User: The target is ClpS, the ATP-dependent Clp protease adapter protein from Pseudomonadota, and the binder is a nanobody.

Target sequence: MTKQNIISIDGEKQIDTVKKKVEPPPMYKVMLNNDDYTPMEFVIEVLVTYFNINPEKANQLMLTVHTQGRAVCGIFTAEIAETKVMQVNQHSRKYQHPLMCTMEPAQ

Starting nanobody: QWQLVESGGGLVQAGGSLRLSCTASGFTFSDYQMGWYRQTAGNEREWVAFILSDDIILYADSVKGRFTISRDNAKNTVYLQMNSLKPEDTAVYYCAALSYTEDGESWGQGTPVTVSS

Backbone model:
Amino acid sequence: MTKQNIISIDGEKQIDTVKKKVEPPPMYKVMLNNDDYTPMEFVIEVLVTYFNINPEKANQLMLTVHTQGRAVCGIFTAEIAETKVMQVNQHSRKYQHPLMCTMEPAQ
Amino acid sequence: QWQLVESGGGLVQAGGSLRLSCTASGFTFSDYQMGWYRQTAGNEREWVAFILSDDIILYADSVKGRFTISRDNAKNTVYLQMNSLKPEDTAVYYCAALSYTEDGESWGQGTPVTVSS
């Protein structure tokens, strides 16, 4: 048998084996960043609507963004994180706010 | 010092309606996010509705379309109109005020609502 470092992606392929552990997918922090113009209630709406954070915690995260410059809103796989960033930024621009949602590796 | 006082709870048949009121004293009502939570025995308090501004109102999915939050700043009062009530809505309902600028929140004593079948 040849050495096989199998990452089992489709579930049906492969004989024989020395199997390696499949590594978990990379995770990303999704963050909101402070600015001088976005209203505080809009930040709270974003946190409740797009991150499913209850209003009490959303208010606390909004205050963290305001006082510390940024806050982590959630940790997701790359595809979900990209979707959150896109949705929040599109929503913010629709209402003419400069709020920036960004993502970075959680490592 | 300031207070929140809920009223309007009681016993109602399923499908019925109630209107809860919460009156604030000792602070400027319009400077706060106002809302409602509820709590059933043995469970964590869950949020129900919040009014952040005249244009931004939030509802939990379980009550959307049935409950309406509103406020009267002249009377320092927030209301929760509860329609099409279900037994699952049975809980103690709490009024809450959240500061935009300080960490912290204030709560009323709660008003019990019982929805019977």

What is the site like?

Reply: It is mostly helical. Target M40 to V48 form one stretch and N54 to L63 another, mixing nonpolar side chains such as I44, V48 and P55 with the acidic E41, E45 and E56. Numbering runs sequentially along each chain, without an antibody scheme. All structures and binding outcomes here are computed predictions, not measurements.

User: Would you expect E105->T, in CDR3, to help this binder engage the target?

Reply: Yes, it is predicted to help greatly. Binder E105 lies against target E56, putting two negative charges together. Neutral threonine hydrogen-bonds to E56 instead, so a repulsion probably becomes an attraction. Binder D103 also gains a hydrogen bond to target Q60. This variant becomes the current lead.

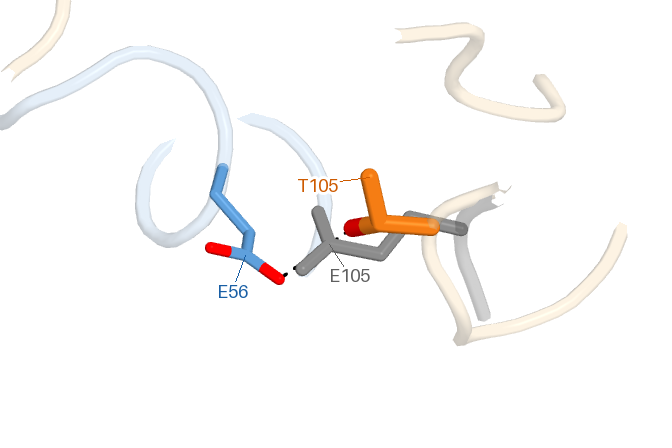
E105->T beside target E56, with the old side chain gray, the new one orange and target residues blue. Each close-up shows one of several predicted models, with close polar atoms joined by dashes; the description keeps to bonds found in a majority of the models.

User: Does Q33->Y, in CDR1, leave the affinity intact?

Reply: Predicted affinity actually increases. Glutamine hydrogen-bonds to target N59, whereas tyrosine hydrogen-bonds to target E41 and rests against E41 and I44. Binder Y100 gives up its contacts with those two, and binder Y37 gains a hydrogen bond to target N54. The ring at 33 plausibly covers this helix better. The edit joins the current lead.

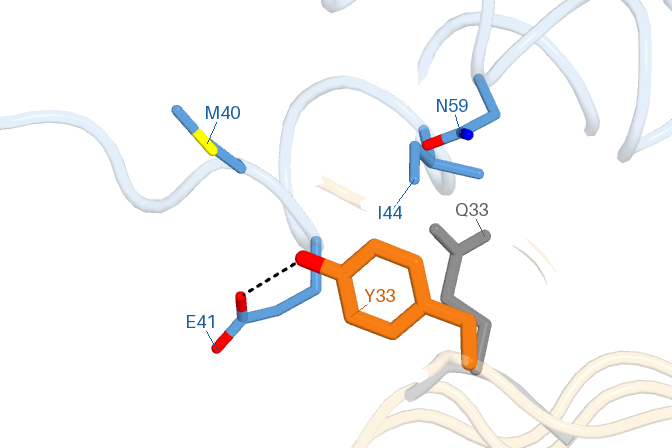
Q33->Y with target M40, E41, I44 and N59.

User: Does T105->H hurt binding?

Reply: Yes, it hurts predicted binding. Threonine touches and hydrogen-bonds to target E56, while histidine finds no lasting contact. Binder Y37 also loses its hydrogen bonds to target N54 and the E56 backbone, and binder Y100 leaves target M40, suggesting that the larger ring unsettles the surrounding fit. T105 stays.

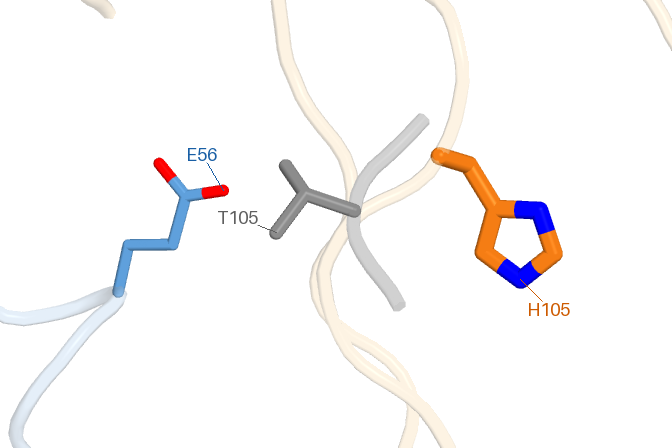
T105->H beside target E56.

User: If L52->V were made in CDR2, would binding suffer?

Reply: Yes, binding is expected to suffer. Both side chains meet target E41 and I44, but valine is shorter and the neighbors seem to adjust. Binder Y33 loses its hydrogen bond to E41, and binder Y100 its contact with target M40. New contacts from binder Y33 to target N59 and binder S53 to E41 apparently do not compensate. L52 stays.

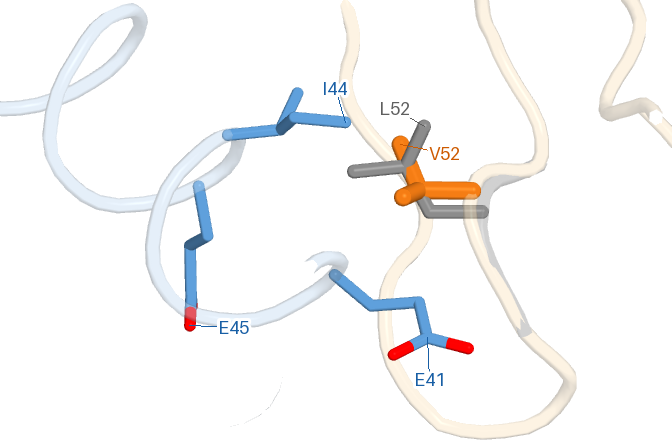
L52->V with target E41, I44 and E45.

User: Should S53->H, also in CDR2, go into the affinity-maturation round?

Reply: No; it seems to undermine modelled binding. Serine only grazes target E41, and histidine presses against it. However, the hydrogen bonds from binder Y33 to E41 and binder Y37 to target N54 disappear, so the added contact may displace more useful ones. The current lead keeps S53.

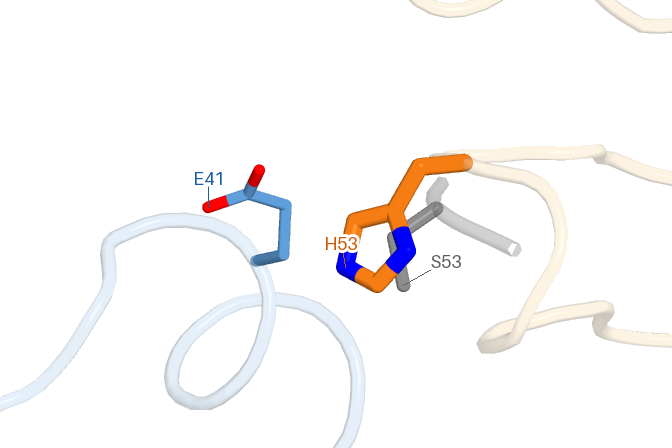
S53->H beside target E41.

User: Does Y33->M weaken the interaction?

Reply: Yes, it weakens the predicted interaction. Methionine still reaches target I44 but lacks tyrosine's packing and hydrogen bond with target E41. Binder L52 and Y100 pick up target E45 and E41 respectively, while binder Y37 loses its bond to target N54. A flexible chain may cover this patch less well than a flat ring. Y33 stays.

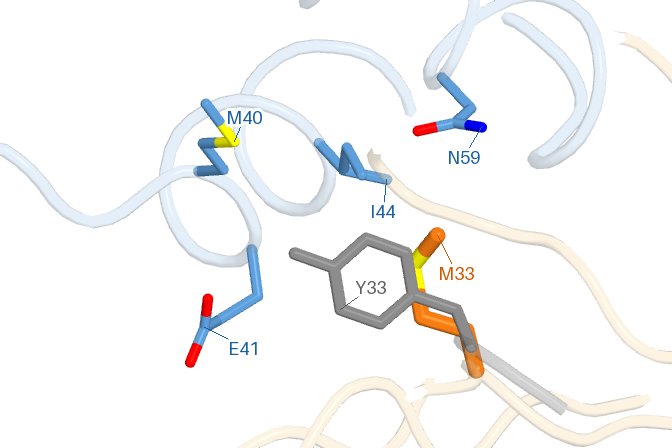
Y33->M with target M40, E41, I44 and N59.

User: Would you expect D103->G, in CDR3, to help engagement?

Reply: Yes, the prediction is that it helps. Aspartate touches and hydrogen-bonds to target Q60, while glycine only brushes target N59, Q60 and L63, so the contacts do not explain the gain. Glycine might relax the loop, or shedding a negative charge might suit an acidic site. The current lead now carries T105, Y33 and G103.

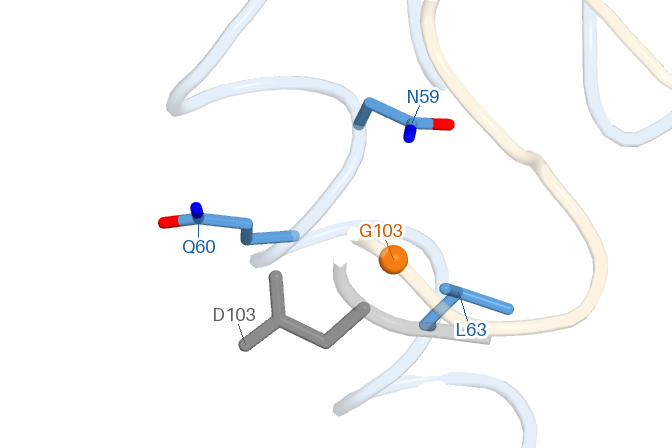
D103->G with target N59, Q60 and L63.

User: Does Y100->N, in the same loop, leave affinity intact?

Reply: Yes, computed affinity is about the same. In the current lead, tyrosine only skims target M40, N59, M62 and L63, and asparagine skims all of those but M62. The ring seems to have little contact to lose. The edit is not carried forward.

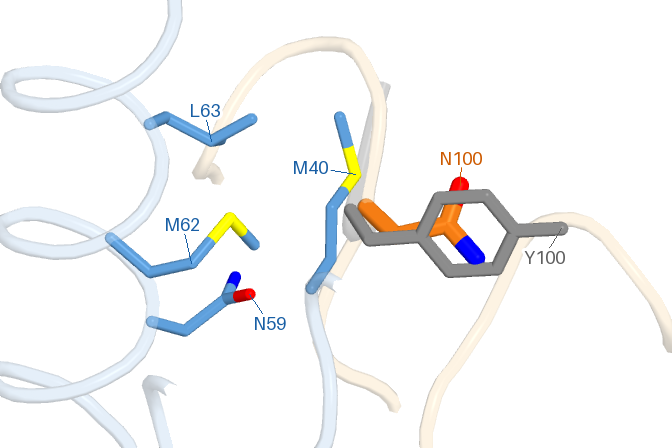
Y100->N with target M40, N59, M62 and L63.

User: Does Y100->F hurt binding?

Reply: No, predicted binding is essentially unchanged. Phenylalanine makes the same faint contacts with target M40, N59, M62 and L63, which suggests that tyrosine's hydroxyl adds little here. The current lead stands.

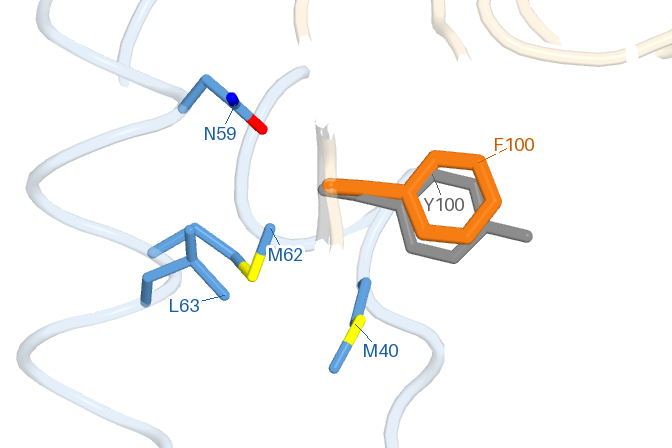
Y100->F with target M40, N59, M62 and L63.

User: If F50->I were made in CDR2, would binding suffer?

Reply: No, it is expected to hold steady. Isoleucine sits against target P55 as phenylalanine does, although binder Y37 loses its hydrogen bond to target N54. The nonpolar proline ring appears to accept an aliphatic partner as readily as this aromatic one. With no clear gain, F50 stays.

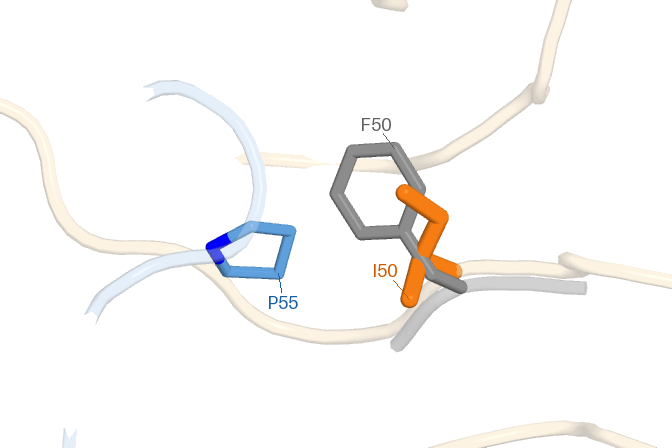
F50->I beside target P55.

User: Should T105->D go into the affinity-maturation round?

Reply: No; it is predicted to undermine binding severely. Aspartate replaces threonine's hydrogen bond to target E56 with a negative charge close to that acid. It does hydrogen-bond to target N59, but binder Y37 loses its bond to target N54. Both acidic residues fare poorly at 105, which points to charge repulsion. T105 stays.

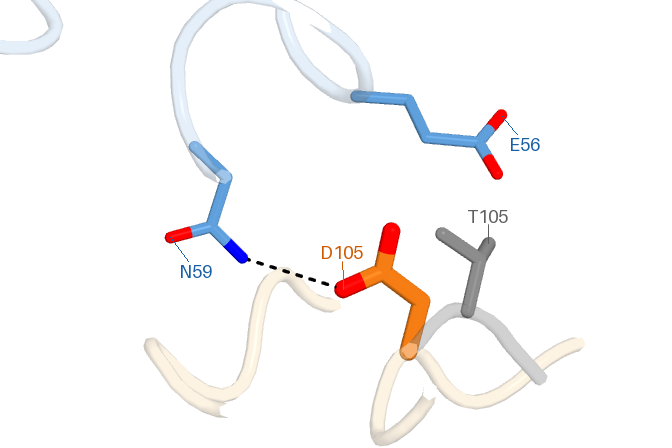
T105->D with target E56 and N59.

User: Does F50->W weaken the interaction?

Reply: Yes, the predicted interaction is far weaker. Phenylalanine rests on target P55, but with tryptophan the binder cannot be placed reliably, so there are no new contacts to interpret. The double ring may be too bulky for a space that takes phenylalanine or isoleucine. F50 stays.

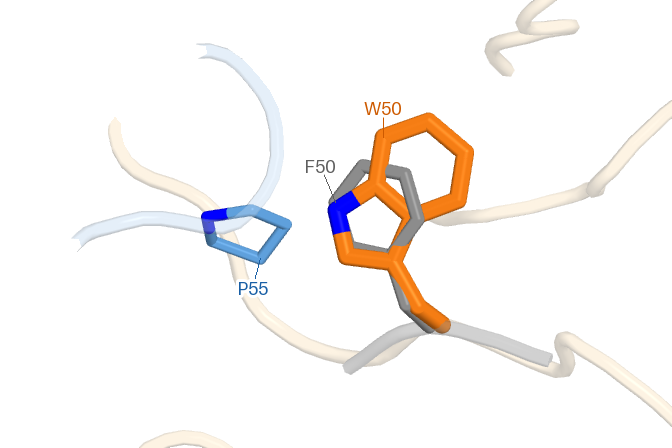
F50->W beside target P55.

User: Would you expect L98->F, in CDR3, to help engagement?

Reply: No, it is expected to hinder engagement greatly. Both residues contact target P55, E56 and N59, and binder Y37 even adds packing against target N54, so the contacts leave the drop unexplained. A rigid, larger ring may fit awkwardly where leucine sits comfortably. L98 stays.

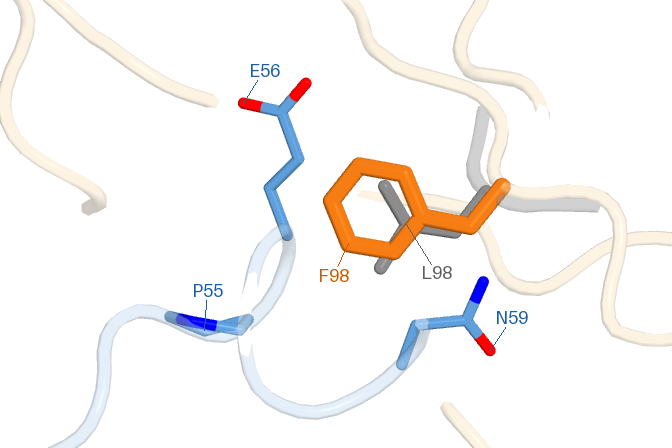
L98->F with target P55, E56 and N59.

User: Does L58->K, in CDR2, leave affinity intact?

Reply: No, predicted affinity drops sharply. Leucine lies across target E45 and V48, while the lysine variant has no dependable bound arrangement. A positive charge near E45 might look attractive, but burying it beside nonpolar V48 could cost more than any salt bridge returns. The current lead keeps L58.

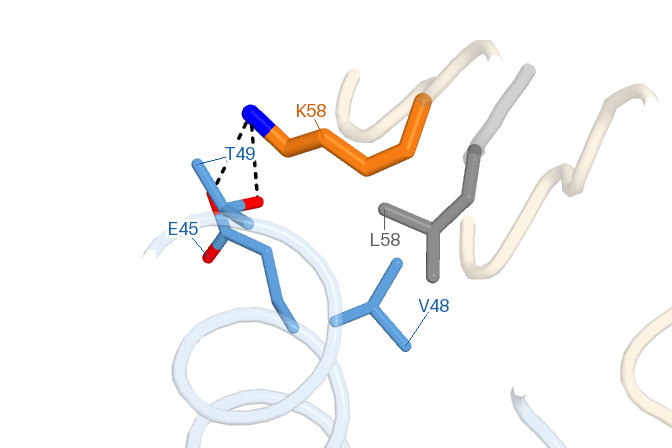
L58->K with target E45, V48 and T49.

User: Does L98->V hurt binding?

Reply: Yes, it hurts modelled binding. Leucine spans target P55, E56 and N59, whereas valine retains only N59. Valine is still nonpolar, but with one carbon fewer it probably lacks the reach. L98 stays.

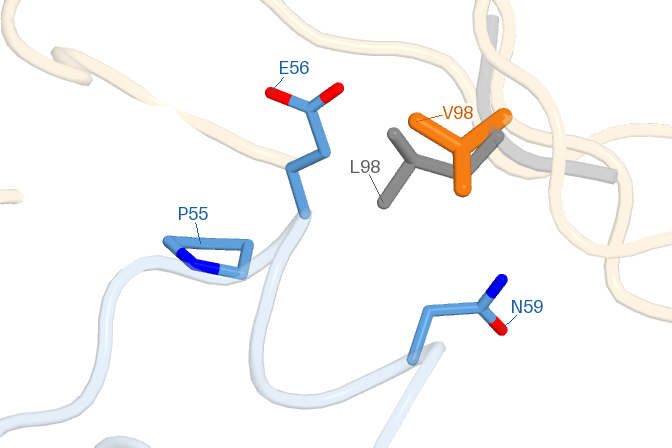
L98->V with target P55, E56 and N59.

User: If L98->N were made, would binding suffer?

Reply: Yes, predicted binding would suffer badly. Leucine's packing with target P55, E56 and N59 dwindles to a glancing contact with E56. Binder Y37 loses both hydrogen bonds, binder Y33 trades packing on target E41 for a bond to N59, and binder Y100 gains target E41 and I44. Asparagine is close to leucine in size, so polarity is the likely problem. L98 stays.

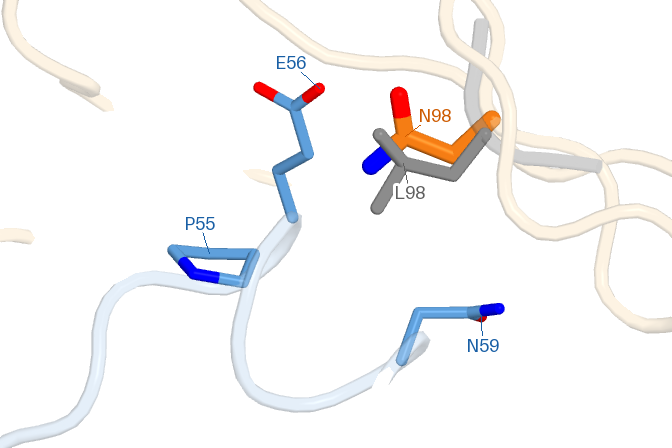
L98->N with target P55, E56 and N59.

User: Should Y33->F go into the affinity-maturation round?

Reply: It is optional; computed binding seems unaffected. In the current lead, Y33 leans on target E41 and I44 without its earlier hydrogen bond, and phenylalanine does the same. Together with the glutamine and methionine results, this suggests that the ring matters more than the hydroxyl. Y33 stays.

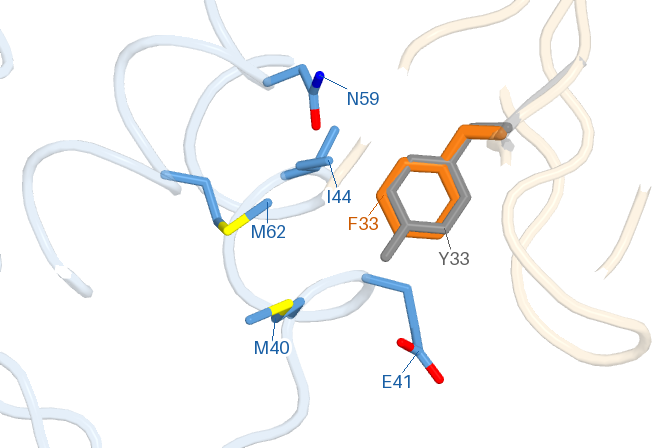
Y33->F with target M40, E41, I44, N59 and M62.

User: Does I56->L, in CDR2, weaken the interaction?

Reply: No, the modelled interaction is essentially unaffected. Both isomers lie against target E41 and E45, whose side chains offer nonpolar carbons below their charged tips. The position of the branch seems to matter little. Binder I56 stays.

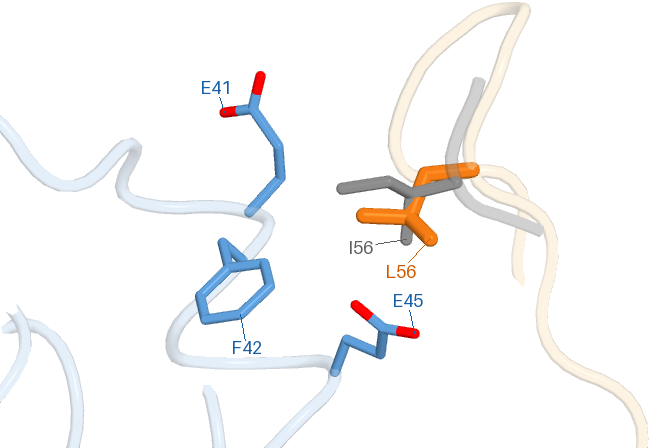
I56->L with target E41, F42 and E45.

User: Would you expect Y100->W to help engagement?

Reply: No, predicted engagement seems unaffected. Like tyrosine, the larger tryptophan only grazes target M40, N59, M62 and L63. This position probably sits at the rim, where extra bulk neither packs nor clashes. Y100 stays.

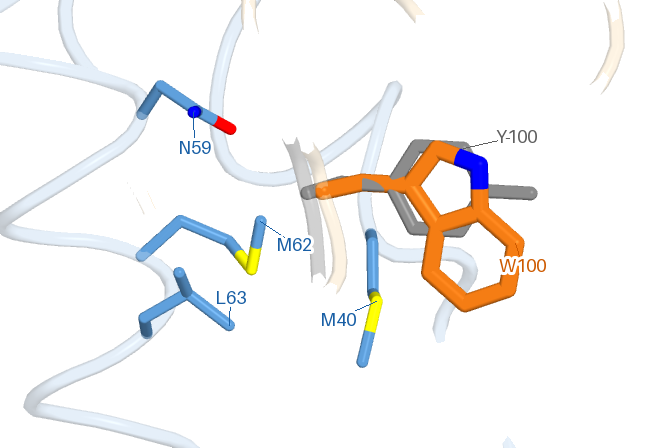
Y100->W with target M40, N59, M62 and L63.

User: Which variant ranks best overall?

Reply: The one combining E105->T, Q33->Y and D103->G. Its predicted binding is far better than that of the starting nanobody, and its interface is modelled with confidence.

Final sequence: QWQLVESGGGLVQAGGSLRLSCTASGFTFSDYYMGWYRQTAGNEREWVAFILSDDIILYADSVKGRFTISRDNAKNTVYLQMNSLKPEDTAVYYCAALSYTEGGTSWGQGTPVTVSS

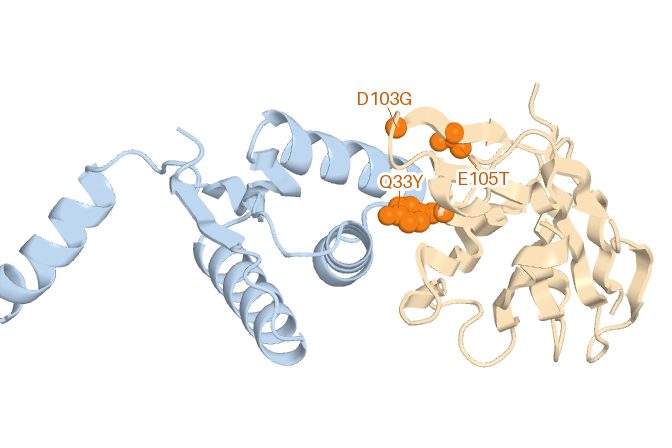
The whole final complex, with the target pale blue, the binder pale orange and side chains that differ from the start as orange spheres.

User: What does this target want from a binder?

Reply: The predictions favor well-sized nonpolar side chains over two patches. Along target E41, I44, E45 and V48, they favor tyrosine or phenylalanine at binder 33, leucine at 52 and 58, and isoleucine or leucine at 56. Around target P55, they favor phenylalanine or isoleucine at binder 50 and leucine at 98, where larger, shorter and polar replacements all rank lower.

Beside target E56, they favor threonine at binder 105, a small, neutral hydrogen-bond partner. Binder framework Y37 bonds to target N54 and the E56 backbone, framework W47 covers target V48, N54 and P55, and the backbone of binder S99 bonds to target N59, though no variant tests these three. Glycine is preferred to aspartate at binder 103, while 100 tolerates every replacement tried.

Above all, the predictions argue against an acid at binder 105, tryptophan at 50, lysine at 58, and phenylalanine or asparagine at 98. Smaller penalties come with valine at 52 or 98, histidine at 53 or 105, and loss of the ring at 33.